User: The target is the 50S ribosomal protein L7ae from Synergistota, and the binder is an 84-residue minibinder.

Target sequence: MSQSKNEELMNILGLSRRAGILLIGQDHVFAAGRHNEKLVVIVTSDCSASVLRSLKPKVERGEAVLLKLDDTDRTALGSHLGVGSAQVVALPQGGLAKKVLAIYDRSDADEQNKSI

Starting design: SPFSPIDAAAYIDIYIDFNPGLSERERRELEELARVARDPENARLFSEVWRRHVPLQPASLAEFRRRAREAVEEFRRRARRYLQ

Structure prediction before any mutation:
Amino acid sequence: MSQSKNEELMNILGLSRRAGILLIGQDHVFAAGRHNEKLVVIVTSDCSASVLRSLKPKVERGEAVLLKLDDTDRTALGSHLGVGSAQVVALPQGGLAKKVLAIYDRSDADEQNKSI
Amino acid sequence: SPFSPIDAAAYIDIYIDFNPGLSERERRELEELARVARDPENARLFSEVWRRHVPLQPASLAEFRRRAREAVEEFRRRARRYLQ
């Protein structure tokens, strides 16, 4: 992920945190999933295998989209959000989640000509 | 610390996203309120109101929706008083 895209993503996560809409930590993310909320889930570069295994059924059922921060570990994410550590966060479906998905859909392949 | 004018308007947009039952009239009224929130004094009021109603980590998304609605409704009432 480019440094510019990572900065955009961190800004969206910071805004979401301050608004109270960012789900932080495994317990909050899974509680929201149980209430039929479709989620965009974002994990750190060092997210544990245990957390990833726990997310797999939700992704397979279409209850979550799983995204990864390639260059941000749990300490860096936690510091950004004003918590000690965070390896998983989520946004419910909506405008902010769509912006996050758009950042990930903007790949190096998308720099191929999209004019016309 | 108070929200910037841009942050306050963004929070009203978040509220609109999480209330799919809004009529077109209600949506347009909220979009106007987002513009009102760009004034720095209204942004400071919005920050006070939102923080009083909406925890940083609500227990559920349903709780977030209830608390955000309460915050927006209070802001609507008090912001109009400032414009008089």
């Amino acid at each position: 992920m480019s440094q510019s895209k990572n900065e955009e993503l961190m800004n969206i996560l910071g805004l979401s945190r301050r608004a109270g809409i960012l789900l932080i930590g495994q317990d909050h993310v899974f509680a929201a999933g149980r209430h039929n909320e479709k989620l965009v889930v974002i994990v750190t570069s060092d997210c544990s295998a245990s957390v990833l295994r726990s997310l797999k059924p939700k992704v397979e059922r279409g209850e979550a989209v799983l995204l990864k921060l390639d260059d941000t570990d749990r300490t860096a994410l936690g510091s950004h959000l004003g918590v000690g550590s965070a390896q998983v966060v989520a946004l419910p479906q909506g405008g902010l989640a769509k912006k996050v998905l758009a950042i990930y859909d903007r790949s190096d392949a998308d720099e191929q000509n999209k004019s016309i | 610390s108070p929200f910037s004018p841009i942050d306050a308007a963004a929070y009203i947009d978040i509220y609109i996203d999480f209330n799919p039952g809004l009529s077109e009239r209600e949506r347009r009224e909220l979009e106007e309120l987002a513009r009102v929130a760009r004034d720095p004094e209204n942004a400071r009021l919005f920050s006070e109101v939102w923080r009083r109603h909406v925890p940083l980590q609500p227990a559920s998304l349903a709780e977030f929706r209830r608390r955000a609605r309460e915050a927006v409704e209070e802001f609507r009432r008090r912001a109009r008083r400032y414009l008089q």

How does this design sit on the target?

Reply: All structures and effects on binding described here are computed, not measured. On binder helix 1, D7 forms a salt bridge with target R18, while Y11, I14 and F18 cover a largely nonpolar patch including target L15, A19, I21, P92 and L96. Binder D17 hydrogen-bonds to the backbone of target G95, and binder Y11 and W50 to that of target A19.

The binder loop holding L56, Q57 and P58 lies along target R18, G20, I24 and H28. On binder helix 4, L61 and F64 add packing, and R65 pairs with target E37.

User: What does the first step, I6->A, do?

Reply: Binder I6, in helix 1, has no stable contact with the target. The mutation is predicted to strengthen binding greatly. Alanine makes no stable contact either. Elsewhere, binder D17 gains contact with target G94 and binder Y11 loses its hydrogen bond, but the contacts do not explain the gain. This variant becomes the template, the best design so far, on which further mutations are made and judged.

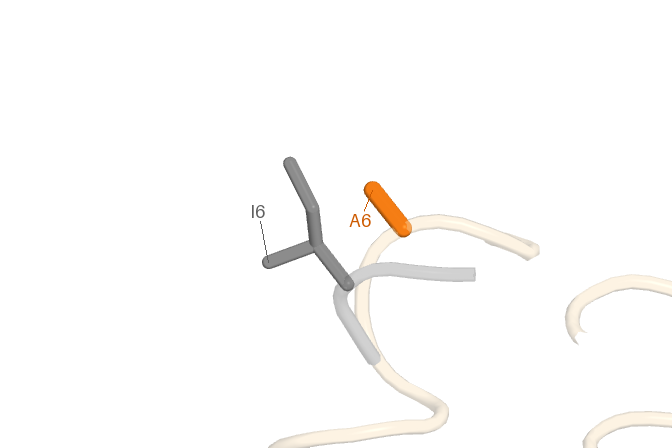
I6->A, with the old side chain gray and the new orange; target residues, blue in close-ups, are too distant to appear here. Each close-up shows one of several predicted models, with close polar atoms joined by dashes; the discussion ignores those that don't recur across predictions.

User: What about F18->W?

Reply: Binder F18 rests against target I21 and P92. Tryptophan is predicted to weaken binding. It touches the same residues, so the larger ring may add bulk without finding more useful surface. The template keeps F18.

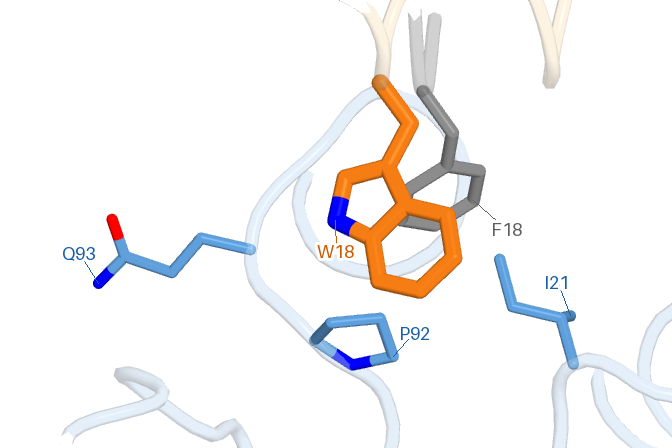
F18->W beside target I21, P92 and Q93.

User: And Q57->I, in the loop?

Reply: In the template, Q57 lies against target H28. The mutation is computed to be highly unfavorable, and the binder cannot be placed reliably. A nonpolar, beta-branched side chain may suit this site poorly compared with a flexible amide.

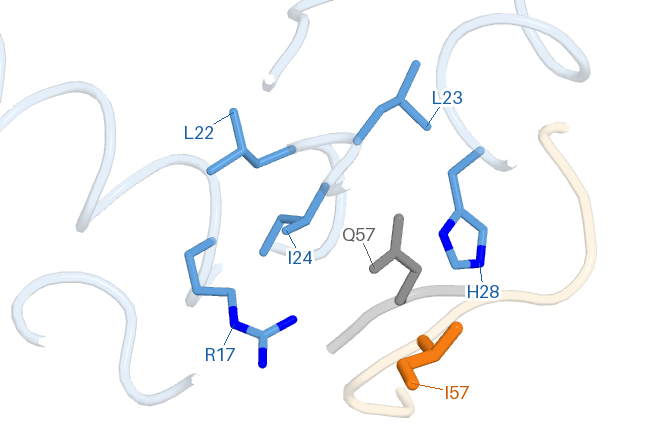
Q57->I, laid onto the earlier design's pose, near target R17, I24 and H28.

User: How does L56->E fare?

Reply: Binder L56 leans on target R17 and R18. Glutamate is predicted to be strongly deleterious. It forms a salt bridge with target R17 and still touches R18, while binder I14 loses target I21. The new ion pair may not repay the cost of stripping water from a carboxylate.

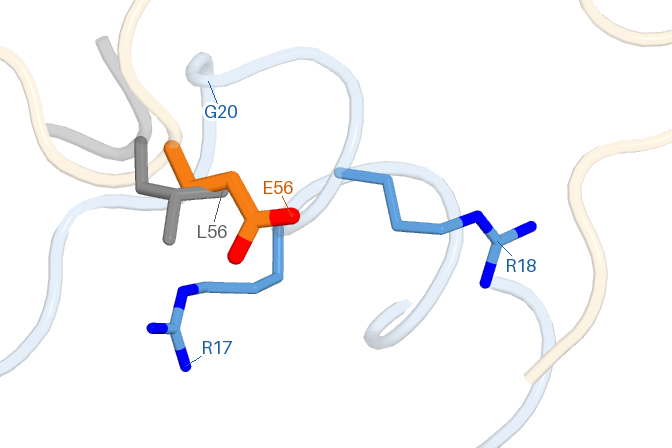
L56->E with target R17, R18 and G20.

User: What happens with F18->H/W50->H?

Reply: Binder F18 covers target I21 and P92, and binder W50, in helix 3, both touches target A19 and hydrogen-bonds to its backbone. The pair is predicted to weaken binding sharply, and no reliable complex emerges. Smaller, more polar rings probably bury less nonpolar surface, though this step cannot apportion the loss.

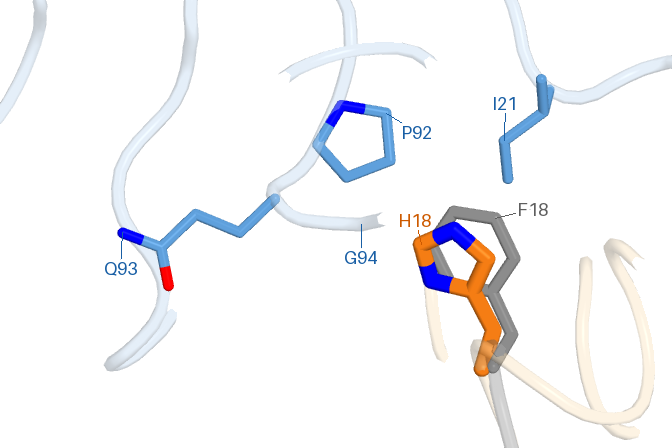
F18->H near target I21, P92, Q93 and G94.

User: What does Y11->Q do?

Reply: The template's Y11 contacts target A19. Glutamine is computed to be very unfavorable. The binder's placement becomes uncertain, so any reason is an inference: a polar amide may be a poor partner for the nonpolar surface around target A19.

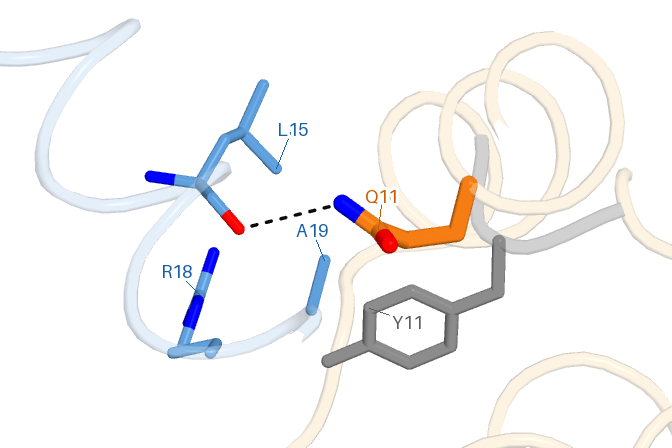
Y11->Q beside target L15, R18 and A19.

User: And W50->A by itself?

Reply: Binder W50 supplies packing and a hydrogen bond at target A19. Alanine is predicted to be severely deleterious, with no dependable bound arrangement. A methyl group can neither donate the indole's hydrogen bond nor fill its space, which suggests that tryptophan anchors this part of the interface.

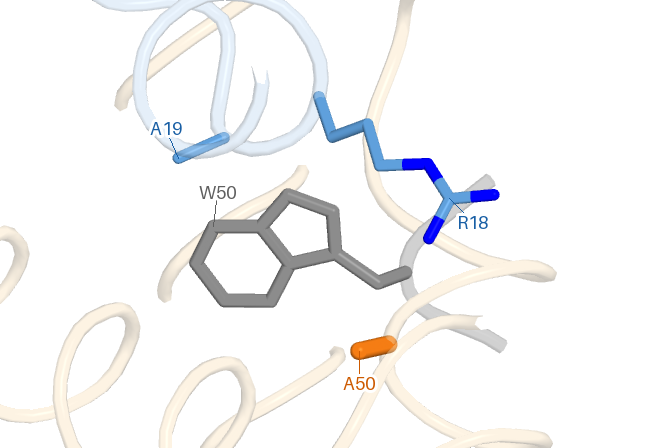
W50->A next to target R18 and A19.

User: What about Y11->I?

Reply: Binder Y11, again, sits against target A19. Isoleucine is predicted to strengthen binding. It touches both target L15 and A19, while binder F3 reaches target R18 and binder I14 reaches target L15. A compact aliphatic side chain seems to fit this patch better than a phenol or an amide. The template now carries I6->A/Y11->I.

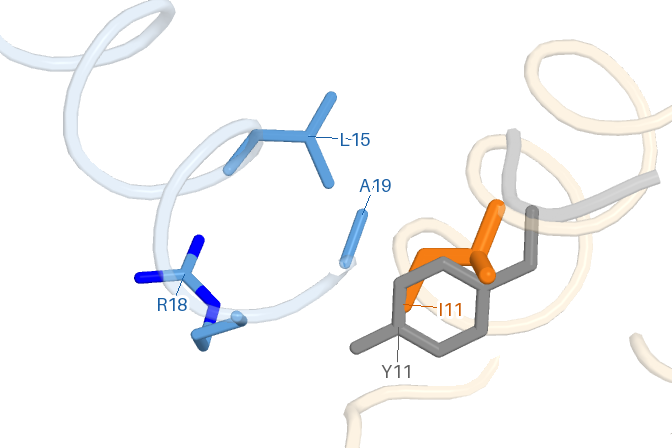
Y11->I with target L15, R18 and A19.

User: How does I11->R/D17->V compare with that?

Reply: Binder I11 covers target L15 and A19; binder D17 touches target G94 and hydrogen-bonds to the G95 backbone. Together the mutations are computed to be strongly unfavorable, leaving no trustworthy model of the complex. Arginine brings charge to a nonpolar patch and valine's side chain cannot hydrogen-bond, so either or both could be responsible.

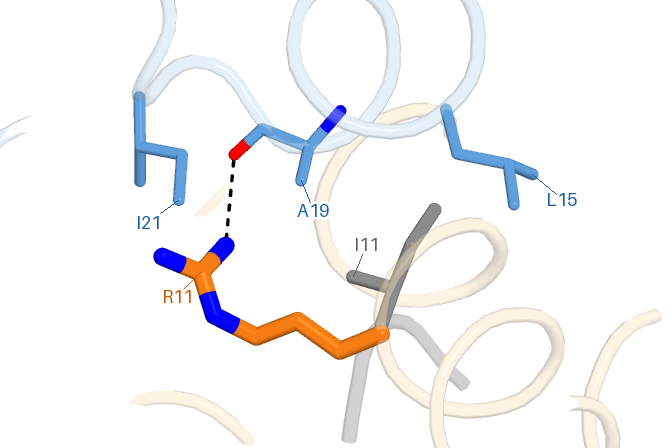
I11->R near target L15, A19 and I21.

User: What about D17->S alone?

Reply: Binder D17 meets target G94 and the backbone of G95, where a target helix begins. Serine is predicted to weaken binding. It only grazes target G95 and L96, and the hydrogen bond is gone. Aspartate's reach and negative charge probably suit the exposed backbone NH groups at the start of a helix.

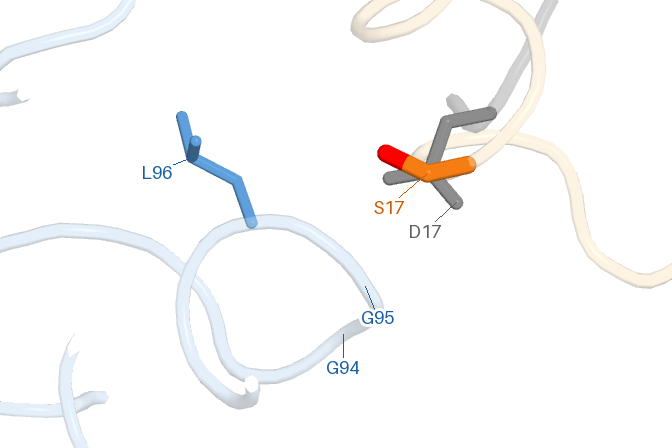
D17->S beside target G94, G95 and L96.

User: What does Q57->L give?

Reply: In this template, Q57 hydrogen-bonds to the backbone of target L22 and rests on target H28. Leucine is predicted to be highly deleterious. It scarcely reaches either residue, and binder L56 loses target R17. Taken with isoleucine, this points to a need for the polar amide more than a problem with beta-branching.

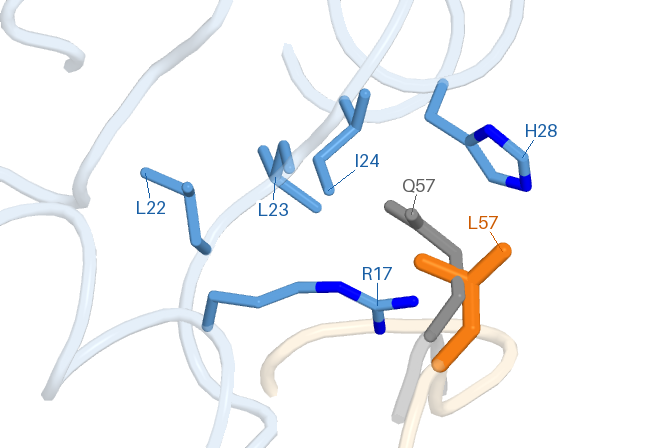
Q57->L among target R17, L22, I24 and H28.

User: And I14->L?

Reply: Binder I14, in helix 1, nestles among target L15, I21 and L96. The swap is computed to be unfavorable. Leucine keeps target I21 and L96, but both it and binder A10 lose target L15. As the two side chains are isomers, shape probably matters here as well as hydrophobicity.

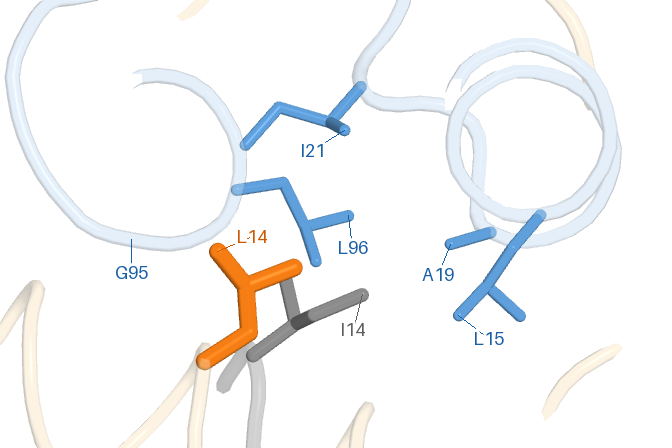
I14->L with target L15, I21 and L96.

User: How about F18->Q/L56->P?

Reply: Binder F18 contacts target I21 and P92, and binder L56 contacts target R17. The pair is predicted to be beneficial. Glutamine keeps target I21 and hydrogen-bonds to the backbone of target Q93, while proline's own backbone accepts a hydrogen bond from target R17. Binder R65 also regains its salt bridge with target E37. The new bonds and a stiffer loop may both help, but neither mutation can be credited alone. Both join the template.

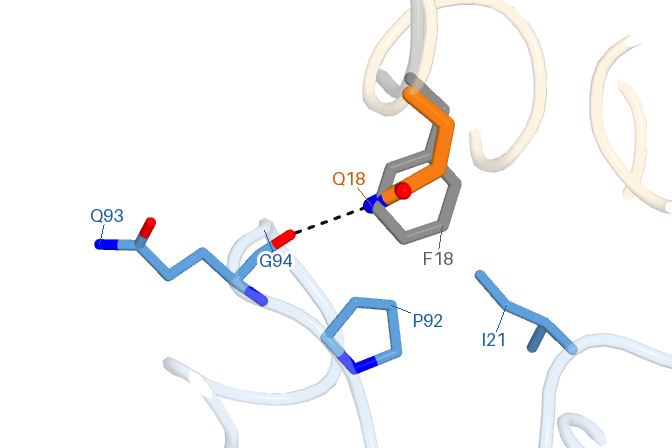
F18->Q beside target I21, P92, Q93 and G94.

User: What happens with Q18->Y/F64->W?

Reply: Binder Q18 engages target I21 and Q93, and binder F64 lies over target G20 and I21. This step is predicted to be neutral. Tyrosine spreads across target I21, P92, Q93, G94 and L96, hydrogen-bonding to the P92 and L96 backbones. Tryptophan touches target I21 and bonds to the A19 backbone. Losses elsewhere, including binder P56's hydrogen bond, may offset these gains. The template is unchanged.

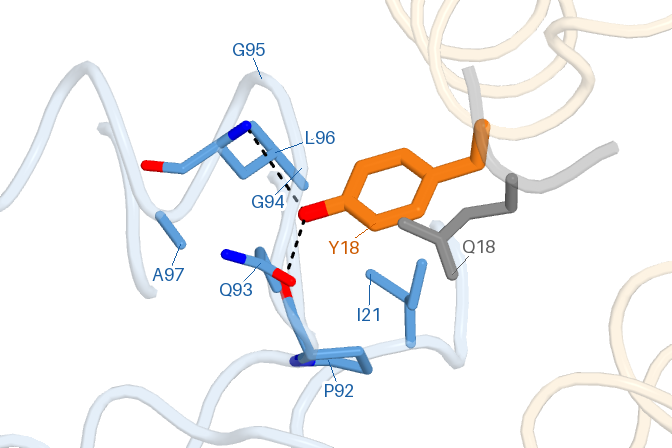
Q18->Y with target I21, P92, Q93, G94 and L96.

User: And P58->N/L61->K?

Reply: Binder P58 sits on target G20, and binder L61 on target L23, E37 and P92. The combination is predicted to weaken binding. Asparagine hydrogen-bonds to the backbone of target G20, but lysine only brushes target E37 and P92, and binder R65 loses its salt bridge. Poorer packing by helix 4 is a plausible cause, although the two mutations are not separated.

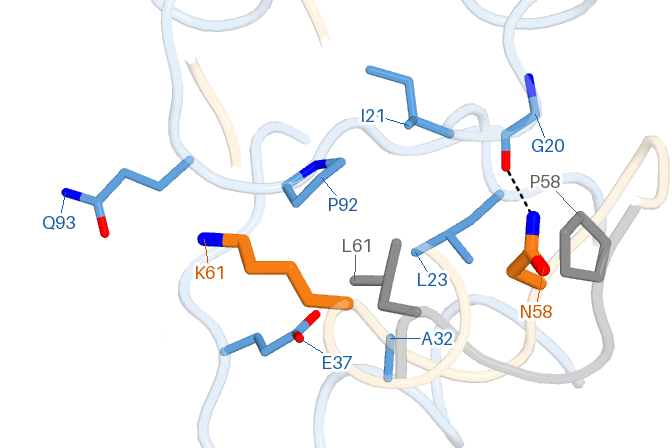
P58->N/L61->K near target G20, L23, E37 and P92.

User: What does Q57->D do?

Reply: Binder Q57 now touches target I24 and H28, hydrogen-bonding to H28 and to the I24 backbone. Aspartate is computed to be unfavorable. It holds no lasting contact with the target, and binder Q18 loses its bond to target Q93. Polarity alone seems insufficient: aspartate is shorter and lacks the amide's hydrogen-bond donor.

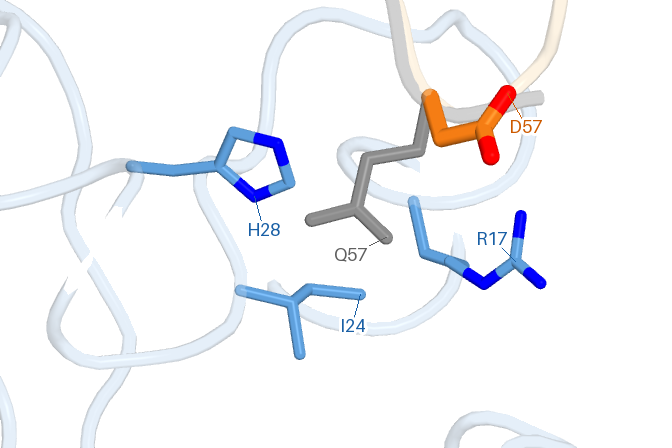
Q57->D beside target R17, I24 and H28.

User: How does F3->L/L61->F fare?

Reply: Binder F3, in the N-terminal loop, touches target R18, while binder L61 meets target L23, E37 and P92. The pair is predicted to leave binding about the same. Leucine hardly reaches target R18, whereas phenylalanine keeps the old contacts and adds target L39 and L91. A loss and a gain may cancel, or neither may matter much. Neither mutation is kept.

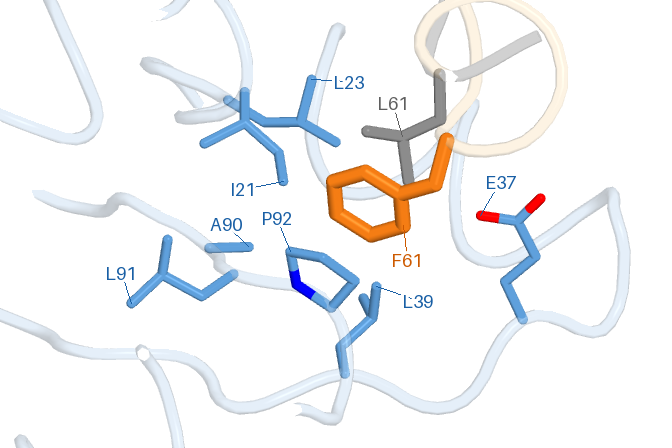
L61->F among target L23, E37, L39, L91 and P92.

User: What about P58->Y?

Reply: Binder P58 rests against target G20. Tyrosine is predicted to be neutral. It contacts target I21, L23 and E37 and hydrogen-bonds to E37, but binder R65 loses its salt bridge, P56 its hydrogen bond and L61 its contact with target L23. The ring appears to trade its neighbors' interactions for its own, and the template keeps proline.

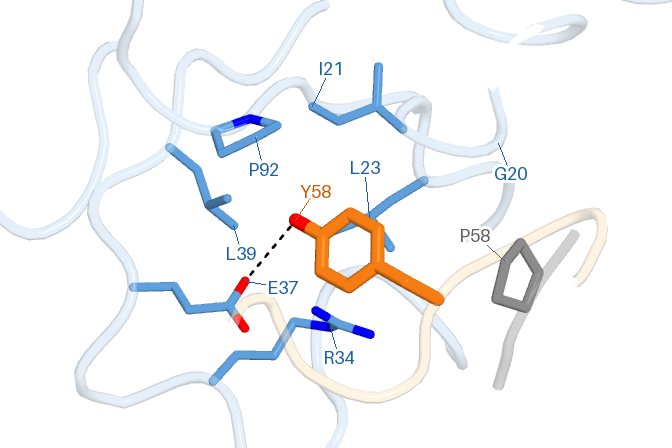
P58->Y with target G20, I21, L23 and E37.

User: Which design is best overall?

Reply: The one carrying I6->A/Y11->I/F18->Q/L56->P. It is predicted to bind far better than the start, with a confidently modelled interface.

Final design: SPFSPADAAAIIDIYIDQNPGLSERERRELEELARVARDPENARLFSEVWRRHVPPQPASLAEFRRRAREAVEEFRRRARRYLQ

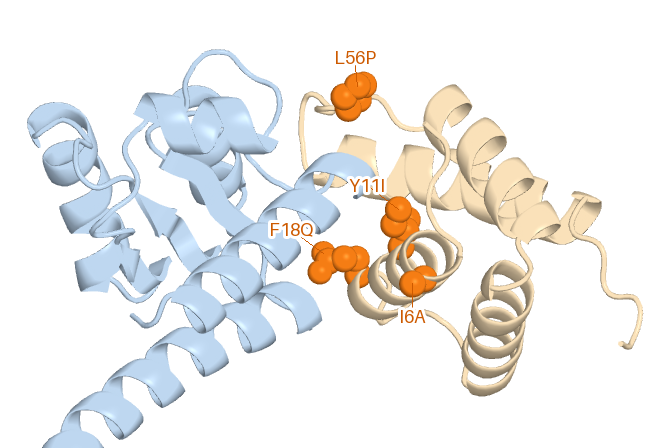
The whole final complex, with the target pale blue, the binder pale orange and side chains that differ from the start as orange spheres.

User: What does this target want from a binder?

Reply: The predictions favor well-shaped aliphatic side chains against target L15, A19 and L96, with isoleucine at binder positions 11 and 14. They also favor side chains that hydrogen-bond to the target's backbone: binder W50 at target A19, binder D17 at target G95, and binder Q57 at target I24, beside H28. Alanine is preferred to isoleucine at binder position 6, for no reason the contacts reveal, and binder Q18 and P56 are favored as a pair. Binder position 61 appears to suit a nonpolar side chain, though that evidence comes only from paired mutations.

On the binder, the predictions argue against glutamine at 11, leucine at 14, serine at 17, tryptophan at 18, a small residue at 50, glutamate at 56, and nonpolar or shorter acidic replacements at 57. Extra contacts from larger aromatic rings bring no predicted gain in these variants, so a new interaction is best weighed against those it displaces.